Mutating an antibody Fv against a sulfhydryl oxidase

The starting design is an antibody Fv that sits against a largely helical face of a sulfhydryl oxidase from Aegilops tauschii subsp. strangulata. All structures and binding effects described here are computed estimates that only experiments could confirm. Residues are numbered sequentially along each chain, without an antibody numbering scheme.

Target sequence: MDTKVAPLTKEEVGRATWMLLHTIAAQFPDEPTRQQKRDAKELMALLSRIYPCKECAEHFKEVLKANPVQAGSQAEFSQWLCYVHNVVNRRSKRGEPKQIL

Starting design: VH: QVQLQQSGAELVKPGASVKLSCKASGYTFTSDLIYWVKQRPGQGLEWIGEILLSNGDTNFNEKFKSKATLTVDKSSSTAYMQLSSLTSEDSAVYYCTREPGGAYWGQGTLVTVSA VL: DIQMTQSPASLSVSVGETVTITCRASENVLFVLAWYQQKQGKSPQLLVYASNNLLDGVPSRFSGSGSGTQYSLKINSLQSEDFGSYYCQHTFRDPRTFGGGTKLEIK

Folding the sequences together gives this model.
Amino acid sequence: MDTKVAPLTKEEVGRATWMLLHTIAAQFPDEPTRQQKRDAKELMALLSRIYPCKECAEHFKEVLKANPVQAGSQAEFSQWLCYVHNVVNRRSKRGEPKQIL
Amino acid sequence: QVQLQQSGAELVKPGASVKLSCKASGYTFTSDLIYWVKQRPGQGLEWIGEILLSNGDTNFNEKFKSKATLTVDKSSSTAYMQLSSLTSEDSAVYYCTREPGGAYWGQGTLVTVSA
Amino acid sequence: DIQMTQSPASLSVSVGETVTITCRASENVLFVLAWYQQKQGKSPQLLVYASNNLLDGVPSRFSGSGSGTQYSLKINSLQSEDFGSYYCQHTFRDPRTFGGGTKLEIK
Repeated sequence: MDTKVAPLTKEEVGRATWMLLHTIAAQFPDEPTRQQKRDAKELMALLSRIYPCKECAEHFKEVLKANPVQAGSQAEFSQWLCYVHNVVNRRSKRGEPKQIL
Repeated sequence: QVQLQQSGAELVKPGASVKLSCKASGYTFTSDLIYWVKQRPGQGLEWIGEILLSNGDTNFNEKFKSKATLTVDKSSSTAYMQLSSLTSEDSAVYYCTREPGGAYWGQGTLVTVSA
Repeated sequence: DIQMTQSPASLSVSVGETVTITCRASENVLFVLAWYQQKQGKSPQLLVYASNNLLDGVPSRFSGSGSGTQYSLKINSLQSEDFGSYYCQHTFRDPRTFGGGTKLEIK
């Protein structure tokens, strides 16, 4: 059986990653524990180190340095994530300044 | 260290155009997004717009969209801003800076529009 | 556009005093607010980013605080090199607006 499943493109991986991150943020607690706040921060840091695009990962490290994770509540984390998603999109847009899941 | 070197002062007549430059250099992993700020004497700072050095994509403050044109020479890491149809309201110092964080500013370029 | 209302517009103070400058946003800018110092004839210099993060090399007598719509810059034990103008800026959304500035003068 020949399966013609190609490796995901950079755009496909990014889109899937943002879908996952926004889903995590949408389900983040309204009143997170200290450990839950740490987990959110650690997740973003780990992502910036292991993301399967070296240039993207290095850029994301810069974005996180300039915009420390805000995980004091679900609302804060969701809004922070939306903001950094837009920051990332500014660098990668090719004439389509749209927010994407 | 990241440096942003801007072009020298300009004395120009109303109705003319002027082209300002901002050359980026140094060792850094910063964004290649450059943005421009206007400062008139005795007034605050205004964000004009931005350009992505890698591909020339732009975003503008709507106030400046018809006044300013942003371009880039990728090979020399130089951003340009052209100001058109100059009036006395365009007399200001113009700064360039880099994203993210605003930690790196050019030294500013004084533009004086005088009859 | 998000308006940034900065106060006071000017202060006359002595070396050694403590100063607080405030910045109010017309809409929630979350935490995406920076503070700049500008000395006469020089470009703005970043002091604080993301509301309360001090840029490396900035003296610890500077501190930022706030979230949402209300932000402050505090300078403890003012030094002579701290005189100049101070600006807040949000970068939450376009256009990225600045506060009107605070001129800090020696008494």

Heavy-chain F29, L52 and P100 rest against target E62, R91 and A66, respectively. Heavy-chain E50 and light-chain D94 form salt bridges with target R90, which also lies near the like-charged light-chain R96. Light-chain V32, T91 and F92 gather around target Y83, while light-chain F31 touches target Q70 and light-chain Y49 covers target A66 and P68. This design is the current lead, and each trial builds on whichever design holds that place.

The first trial is light-chain F31P + Y49L. It seems from the prediction that this variant binds far less strongly than the current lead. The mutations remove the aromatic rings that lie against target Q70, A66 and P68, and proline also constrains the CDR-L1 backbone. No reliable pose emerges, so neither mutation can be singled out, and both are dropped.

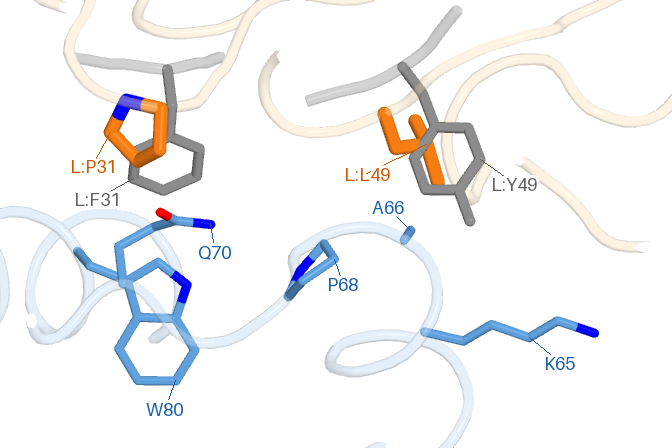
Light-chain Y49L and F31P with target K65, A66, P68, Q70 and W80, showing old side chains in gray, new ones in orange and target residues in blue. Dashes in these pictures mark polar contacts in a single prediction; only those that persist from model to model count as bonds in the text.

Next comes light-chain N53M + F92L. By the model's reckoning, this variant is a much weaker binder than the current lead. Light-chain N53 only grazes target P68, and light-chain F92 leans on target Y83. Methionine gives up a polar amide and leucine gives up a ring, but the variant's placement is too uncertain to show which matters. Neither is kept.

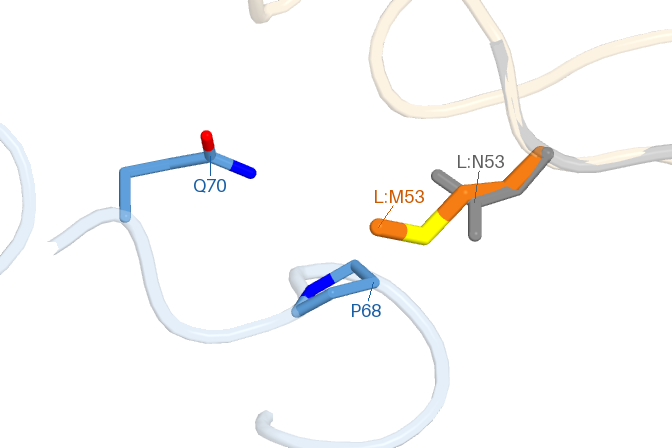
Light-chain N53M, laid onto the earlier design's pose, with target P68 and Q70.

With heavy-chain D32F + light-chain L55A, the binder is expected to hold the target more tightly. The heavy-chain aspartate hardly reaches target R91, whereas the phenylalanine lies against target E62. The pose shifts, heavy-chain F29 leaves that glutamate, and heavy-chain R98 forms a salt bridge with it. Replacing a negative charge with a ring plausibly suits this acidic patch. Light-chain position 55 makes no lasting contact either way, though its contribution is not tested separately. Both mutations enter the current lead.

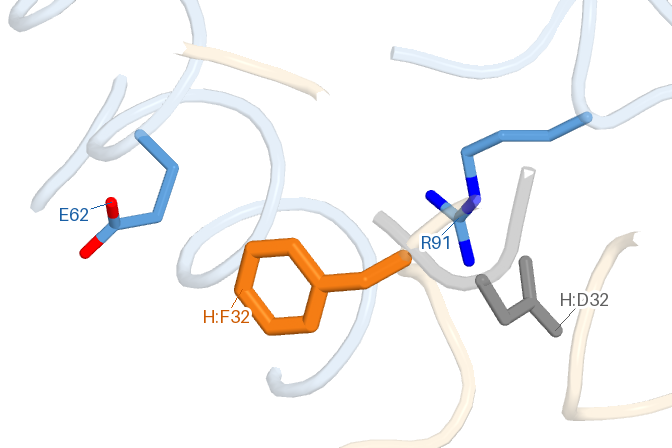
Heavy-chain D32F with target E62 and R91.

If you make heavy-chain E99D + light-chain F92K, predicted binding stays about where it is. Neither acid at heavy-chain position 99 holds a steady contact. The lysine mostly loses the phenylalanine's contact with target Y83, but light-chain F31 now packs against that tyrosine and light-chain T91 gains a hydrogen bond to it. These neighbors may make up the difference. The current lead is unchanged.

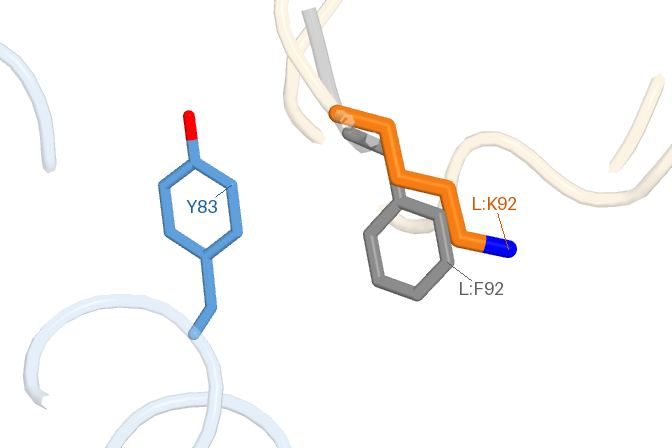
Light-chain F92K with target Y83.

For light-chain Y49S, the computed affinity goes up. At this framework position, tyrosine spreads over target A66 and P68, while serine touches A66 and hydrogen-bonds to its backbone. Light-chain N53 gains a hydrogen bond to the backbone of target K65 and settles against target P68, and light-chain D56 forms a salt bridge with target K65. The smaller side chain probably lets CDR-L2 approach the end of the target helix. Although light-chain T91 and F92 lose contacts with target Y83, the serine is carried forward.

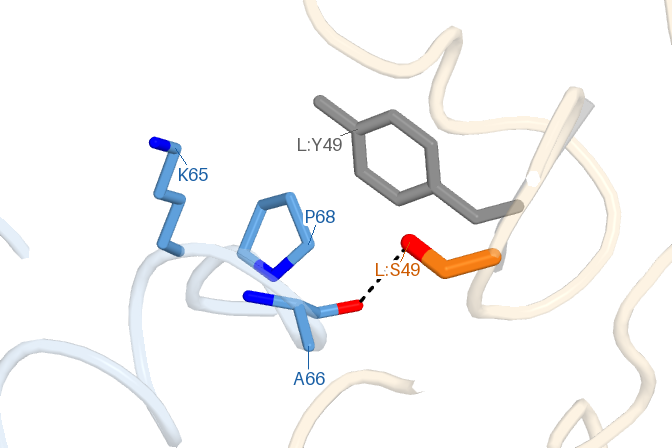
Light-chain Y49S with target K65, A66 and P68.

The predicted status of heavy-chain E99I + light-chain F31H is affinity greatly diminished from the current lead. Light-chain F31 by now nestles against target W80 and Y83, an aromatic patch that may suit the more polar histidine poorly. Heavy-chain E99 has no steady contact, but isoleucine could alter the shape of CDR-H3. Without a dependable pose, both explanations remain guesses, and the pair is discarded.

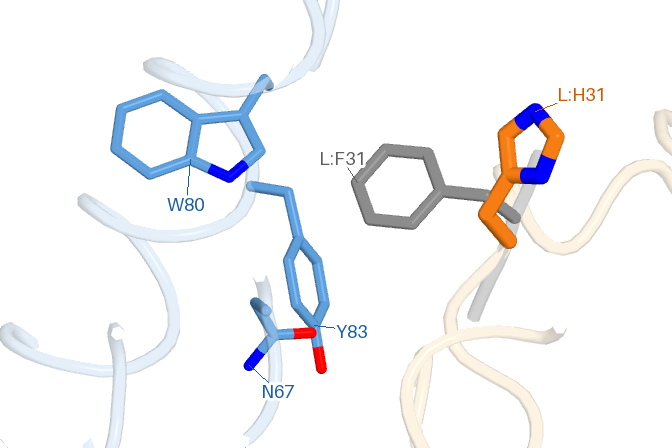
Light-chain F31H, laid onto the earlier design's pose, with target N67, W80 and Y83.

The heavy-chain T30R + light-chain F92I variant seems, in the model, to bind about as strongly as the current lead. Heavy-chain T30 hydrogen-bonds to target E55 and, through its backbone, to target R91. Arginine only brushes E55 despite its opposite charge, and heavy-chain T28 and S31 lose their hydrogen bonds to target E58. Meanwhile, light-chain position 92 moves from target I100 to Y83, which may offset those losses. Neither mutation is adopted.

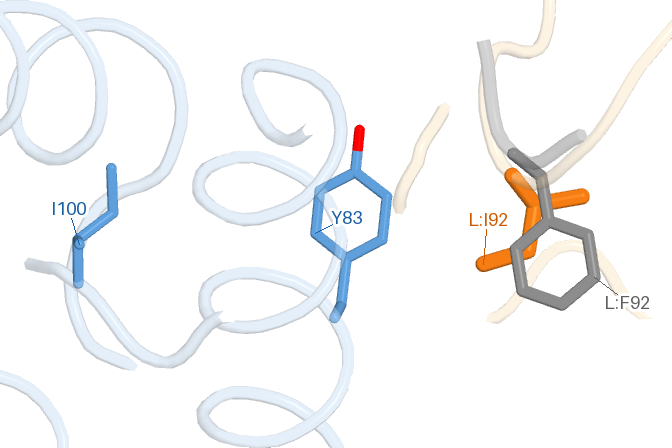
Light-chain F92I with target Y83 and I100.

By the model's estimate, light-chain F31D makes a far weaker binder than the current lead. The phenylalanine packs against target W80 and Y83, while aspartate holds no steady contact, and light-chain F92 also loses target I100. This single mutation suggests that the patch needs a broad nonpolar surface, which a short, charged side chain cannot supply. The phenylalanine stays.

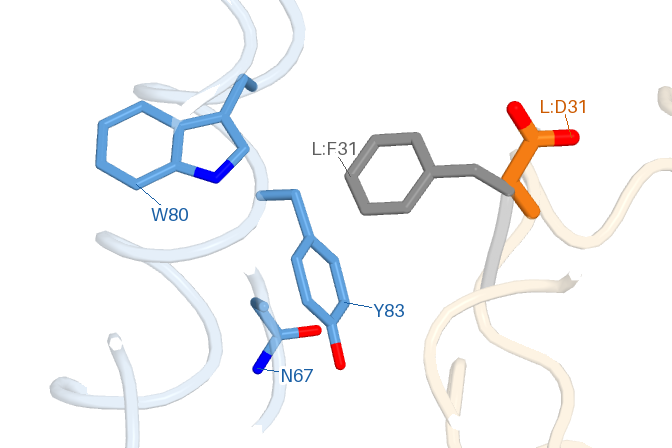
Light-chain F31D with target N67, W80 and Y83.

With heavy-chain T58D + R98N, the binder may well bind much less avidly, according to the prediction. Heavy-chain T58 scarcely touches target R94, and aspartate finds no partner. The short, neutral asparagine gives up the salt bridge from heavy-chain R98 to target E62. CDR-H1 gains packing against target H59 and R91 but loses its hold on target E58. Losing these acidic partners is a plausible cause, though the mutations are not separated. Both are set aside.

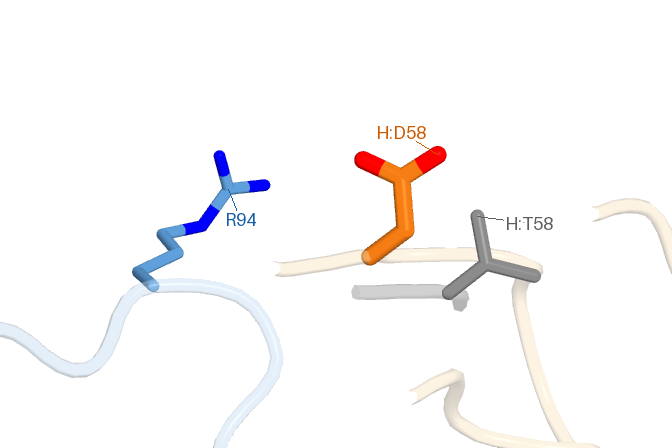
Heavy-chain T58D with target R94.

If you make heavy-chain E50S + R98N, computed binding falls steeply. Two salt bridges disappear, from heavy-chain E50 to target R90 and from heavy-chain R98 to target E62, and neither replacement makes a steady contact. The pose shifts, and CDR-H1 again loses its hydrogen bonds to target E58. The recurring losses suggest that the arginine helps position the heavy chain, although R98N has a companion mutation both times. The current lead stands.

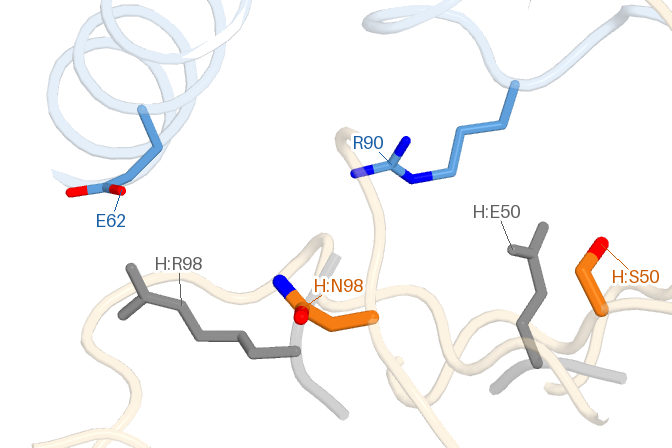
Heavy-chain E50S and R98N with target E62 and R90.

For heavy-chain G101T + light-chain V32P, the affinity prediction rises sharply. Threonine packs against target A66, which glycine hardly reaches, and proline retains the valine's contact with target Y83. Both restrict backbone motion, so they may steady their loops, though their separate shares are unknown. Heavy-chain E99 gains a hydrogen bond to target H59, heavy-chain N59 gains one to the backbone of target R90, and heavy-chain L52 reaches target S92. The salt bridge from heavy-chain E50 to target R90 is among the contacts lost, so it appears dispensable in this pose. This variant becomes the current lead.

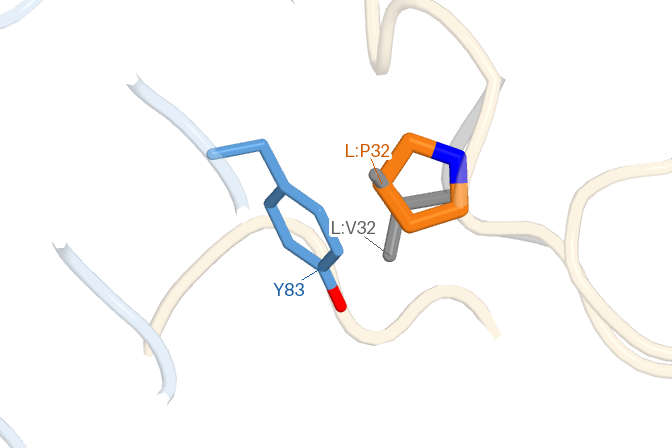
Light-chain V32P with target Y83.

The modelled status of light-chain S49W is affinity far below the current lead's. Tryptophan removes the small hydroxyl side chain that bonds to the backbone of target A66, and no credible pose is found. Tyrosine is accommodated here in earlier designs, but the still larger indole probably crowds the close approach that serine allows. Serine is retained.

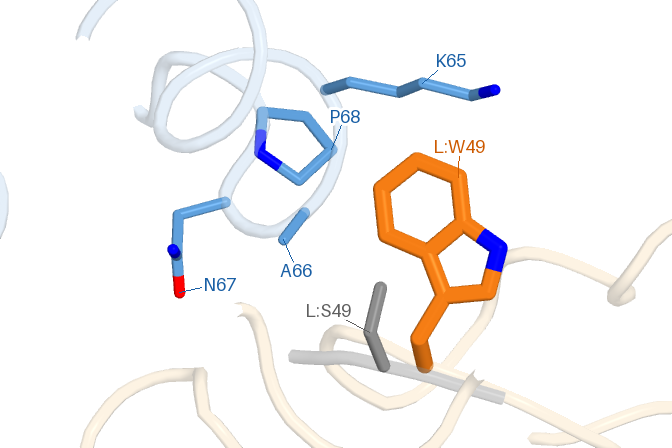
Light-chain S49W with target K65, A66, N67 and P68.

It appears from the calculation that heavy-chain T58D + E99Y binds far less strongly than the current lead. Both positions now touch the target: the backbone of heavy-chain T58 hydrogen-bonds to target K93, and heavy-chain E99 bonds to and packs against target H59. A bulky tyrosine may not fit where the glutamate does, but the pose is too uncertain to assign a cause. The pair is dropped.

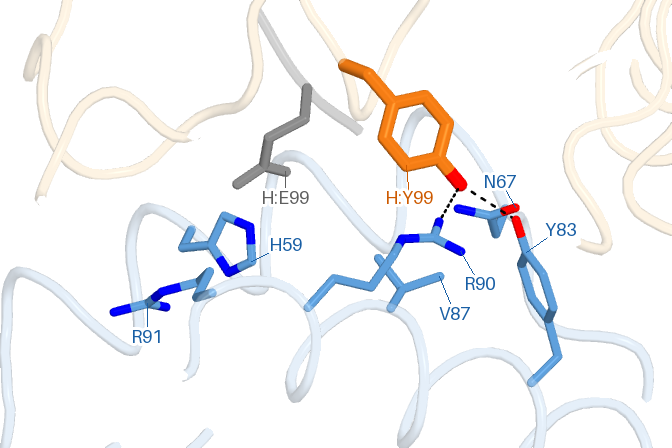
Heavy-chain E99Y with target H59, N67, Y83, V87, R90 and R91.

As the model reckons it, heavy-chain E99P + light-chain S49Y is a much weaker binder than the current lead. Proline cannot reproduce the glutamate's hydrogen bond to target H59 and may bend CDR-H3, while tyrosine restores bulk beside target A66. Either could disturb the fit, and no trustworthy pose is available to distinguish them. Neither goes forward.

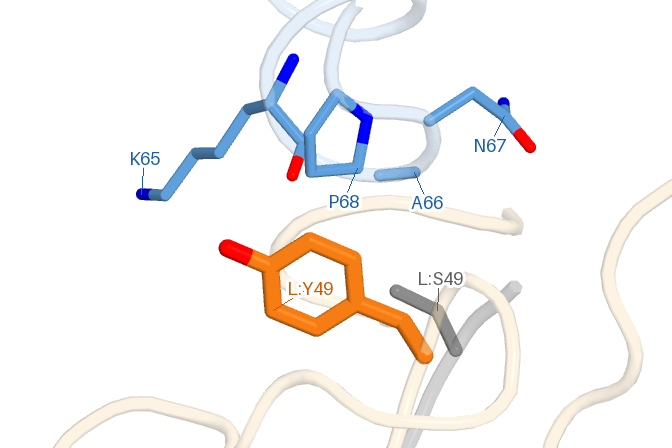
Light-chain S49Y, laid onto the earlier design's pose, with target K65, A66, N67 and P68.

With heavy-chain T30D + T58Q, the binder is expected to bind much as before. The threonines' hydrogen bonds to target E55 and K93 vanish, and neither replacement makes a steady contact. Heavy-chain T28 and S31 lose some packing, while heavy-chain L33 gains contact with target R90. The contacts do not fully explain the even result, but those two bonds seem expendable. The current lead remains.

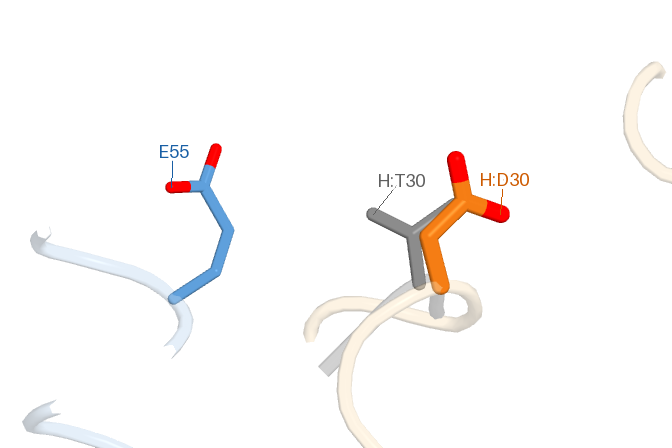
Heavy-chain T30D with target E55.

If you make heavy-chain Y27A, predicted binding goes down. Tyrosine makes only glancing contact with target E58, yet with alanine, heavy-chain T28 and S31 both lose their hydrogen bonds to that glutamate. Heavy-chain L33 gains contact with target R90, apparently without compensating. The ring probably supports the shape of CDR-H1, showing how a residue can matter while hardly touching the target. The mutation is not kept.

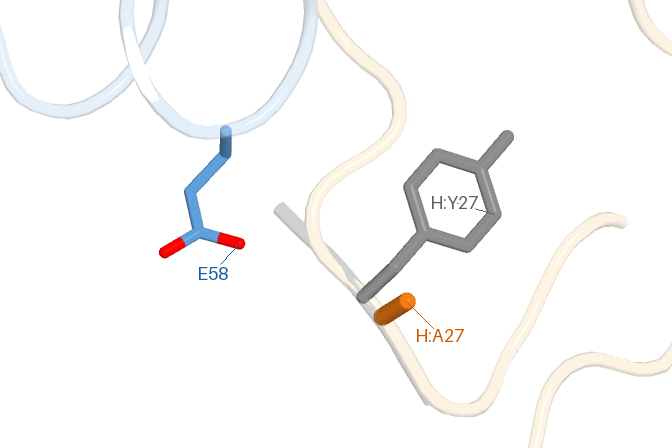
Heavy-chain Y27A with target E58.

The best design overall carries heavy-chain D32F + G101T and light-chain V32P + Y49S + L55A. It is predicted to bind far better than the starting design, with a confidently modelled interface.

Final design: VH: QVQLQQSGAELVKPGASVKLSCKASGYTFTSFLIYWVKQRPGQGLEWIGEILLSNGDTNFNEKFKSKATLTVDKSSSTAYMQLSSLTSEDSAVYYCTREPTGAYWGQGTLVTVSA VL: DIQMTQSPASLSVSVGETVTITCRASENVLFPLAWYQQKQGKSPQLLVSASNNLADGVPSRFSGSGSGTQYSLKINSLQSEDFGSYYCQHTFRDPRTFGGGTKLEIK

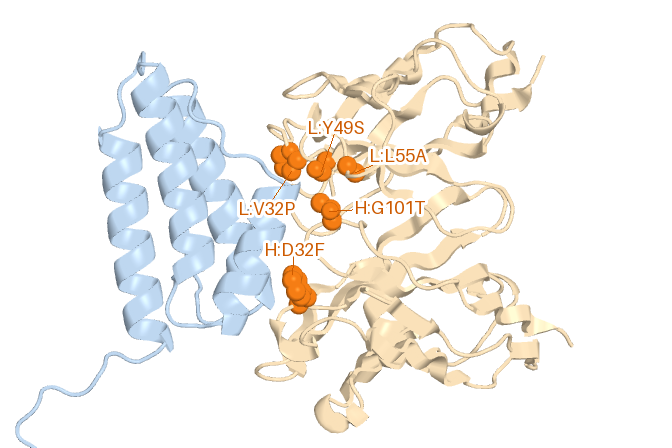
The whole final complex, with the target in pale blue, the binder in pale orange and the side chains that differ from the start as orange spheres.

The predictions favor an aromatic side chain at light-chain position 31 against target W80 and Y83, and a small hydroxyl at light-chain position 49 against target A66, with light-chain N53 and D56 engaging target K65. Along target E58, H59 and E62, they favor a ring at heavy-chain position 32, a positive charge at 98 and a hydrogen-bonding acid at 99, with heavy-chain Y27 likely supporting CDR-H1. Compact, backbone-restricting residues suit heavy-chain position 101 and light-chain position 32, at least as a pair. Heavy-chain positions 30 and 58 and light-chain position 92 tolerate some replacements.

The clearest things to avoid are aspartate at light-chain position 31, tryptophan at light-chain position 49 and alanine at heavy-chain position 27. On the less certain evidence of paired mutations, the predictions also discourage removing the charge from heavy-chain R98 or E99 and placing aspartate at heavy-chain position 58.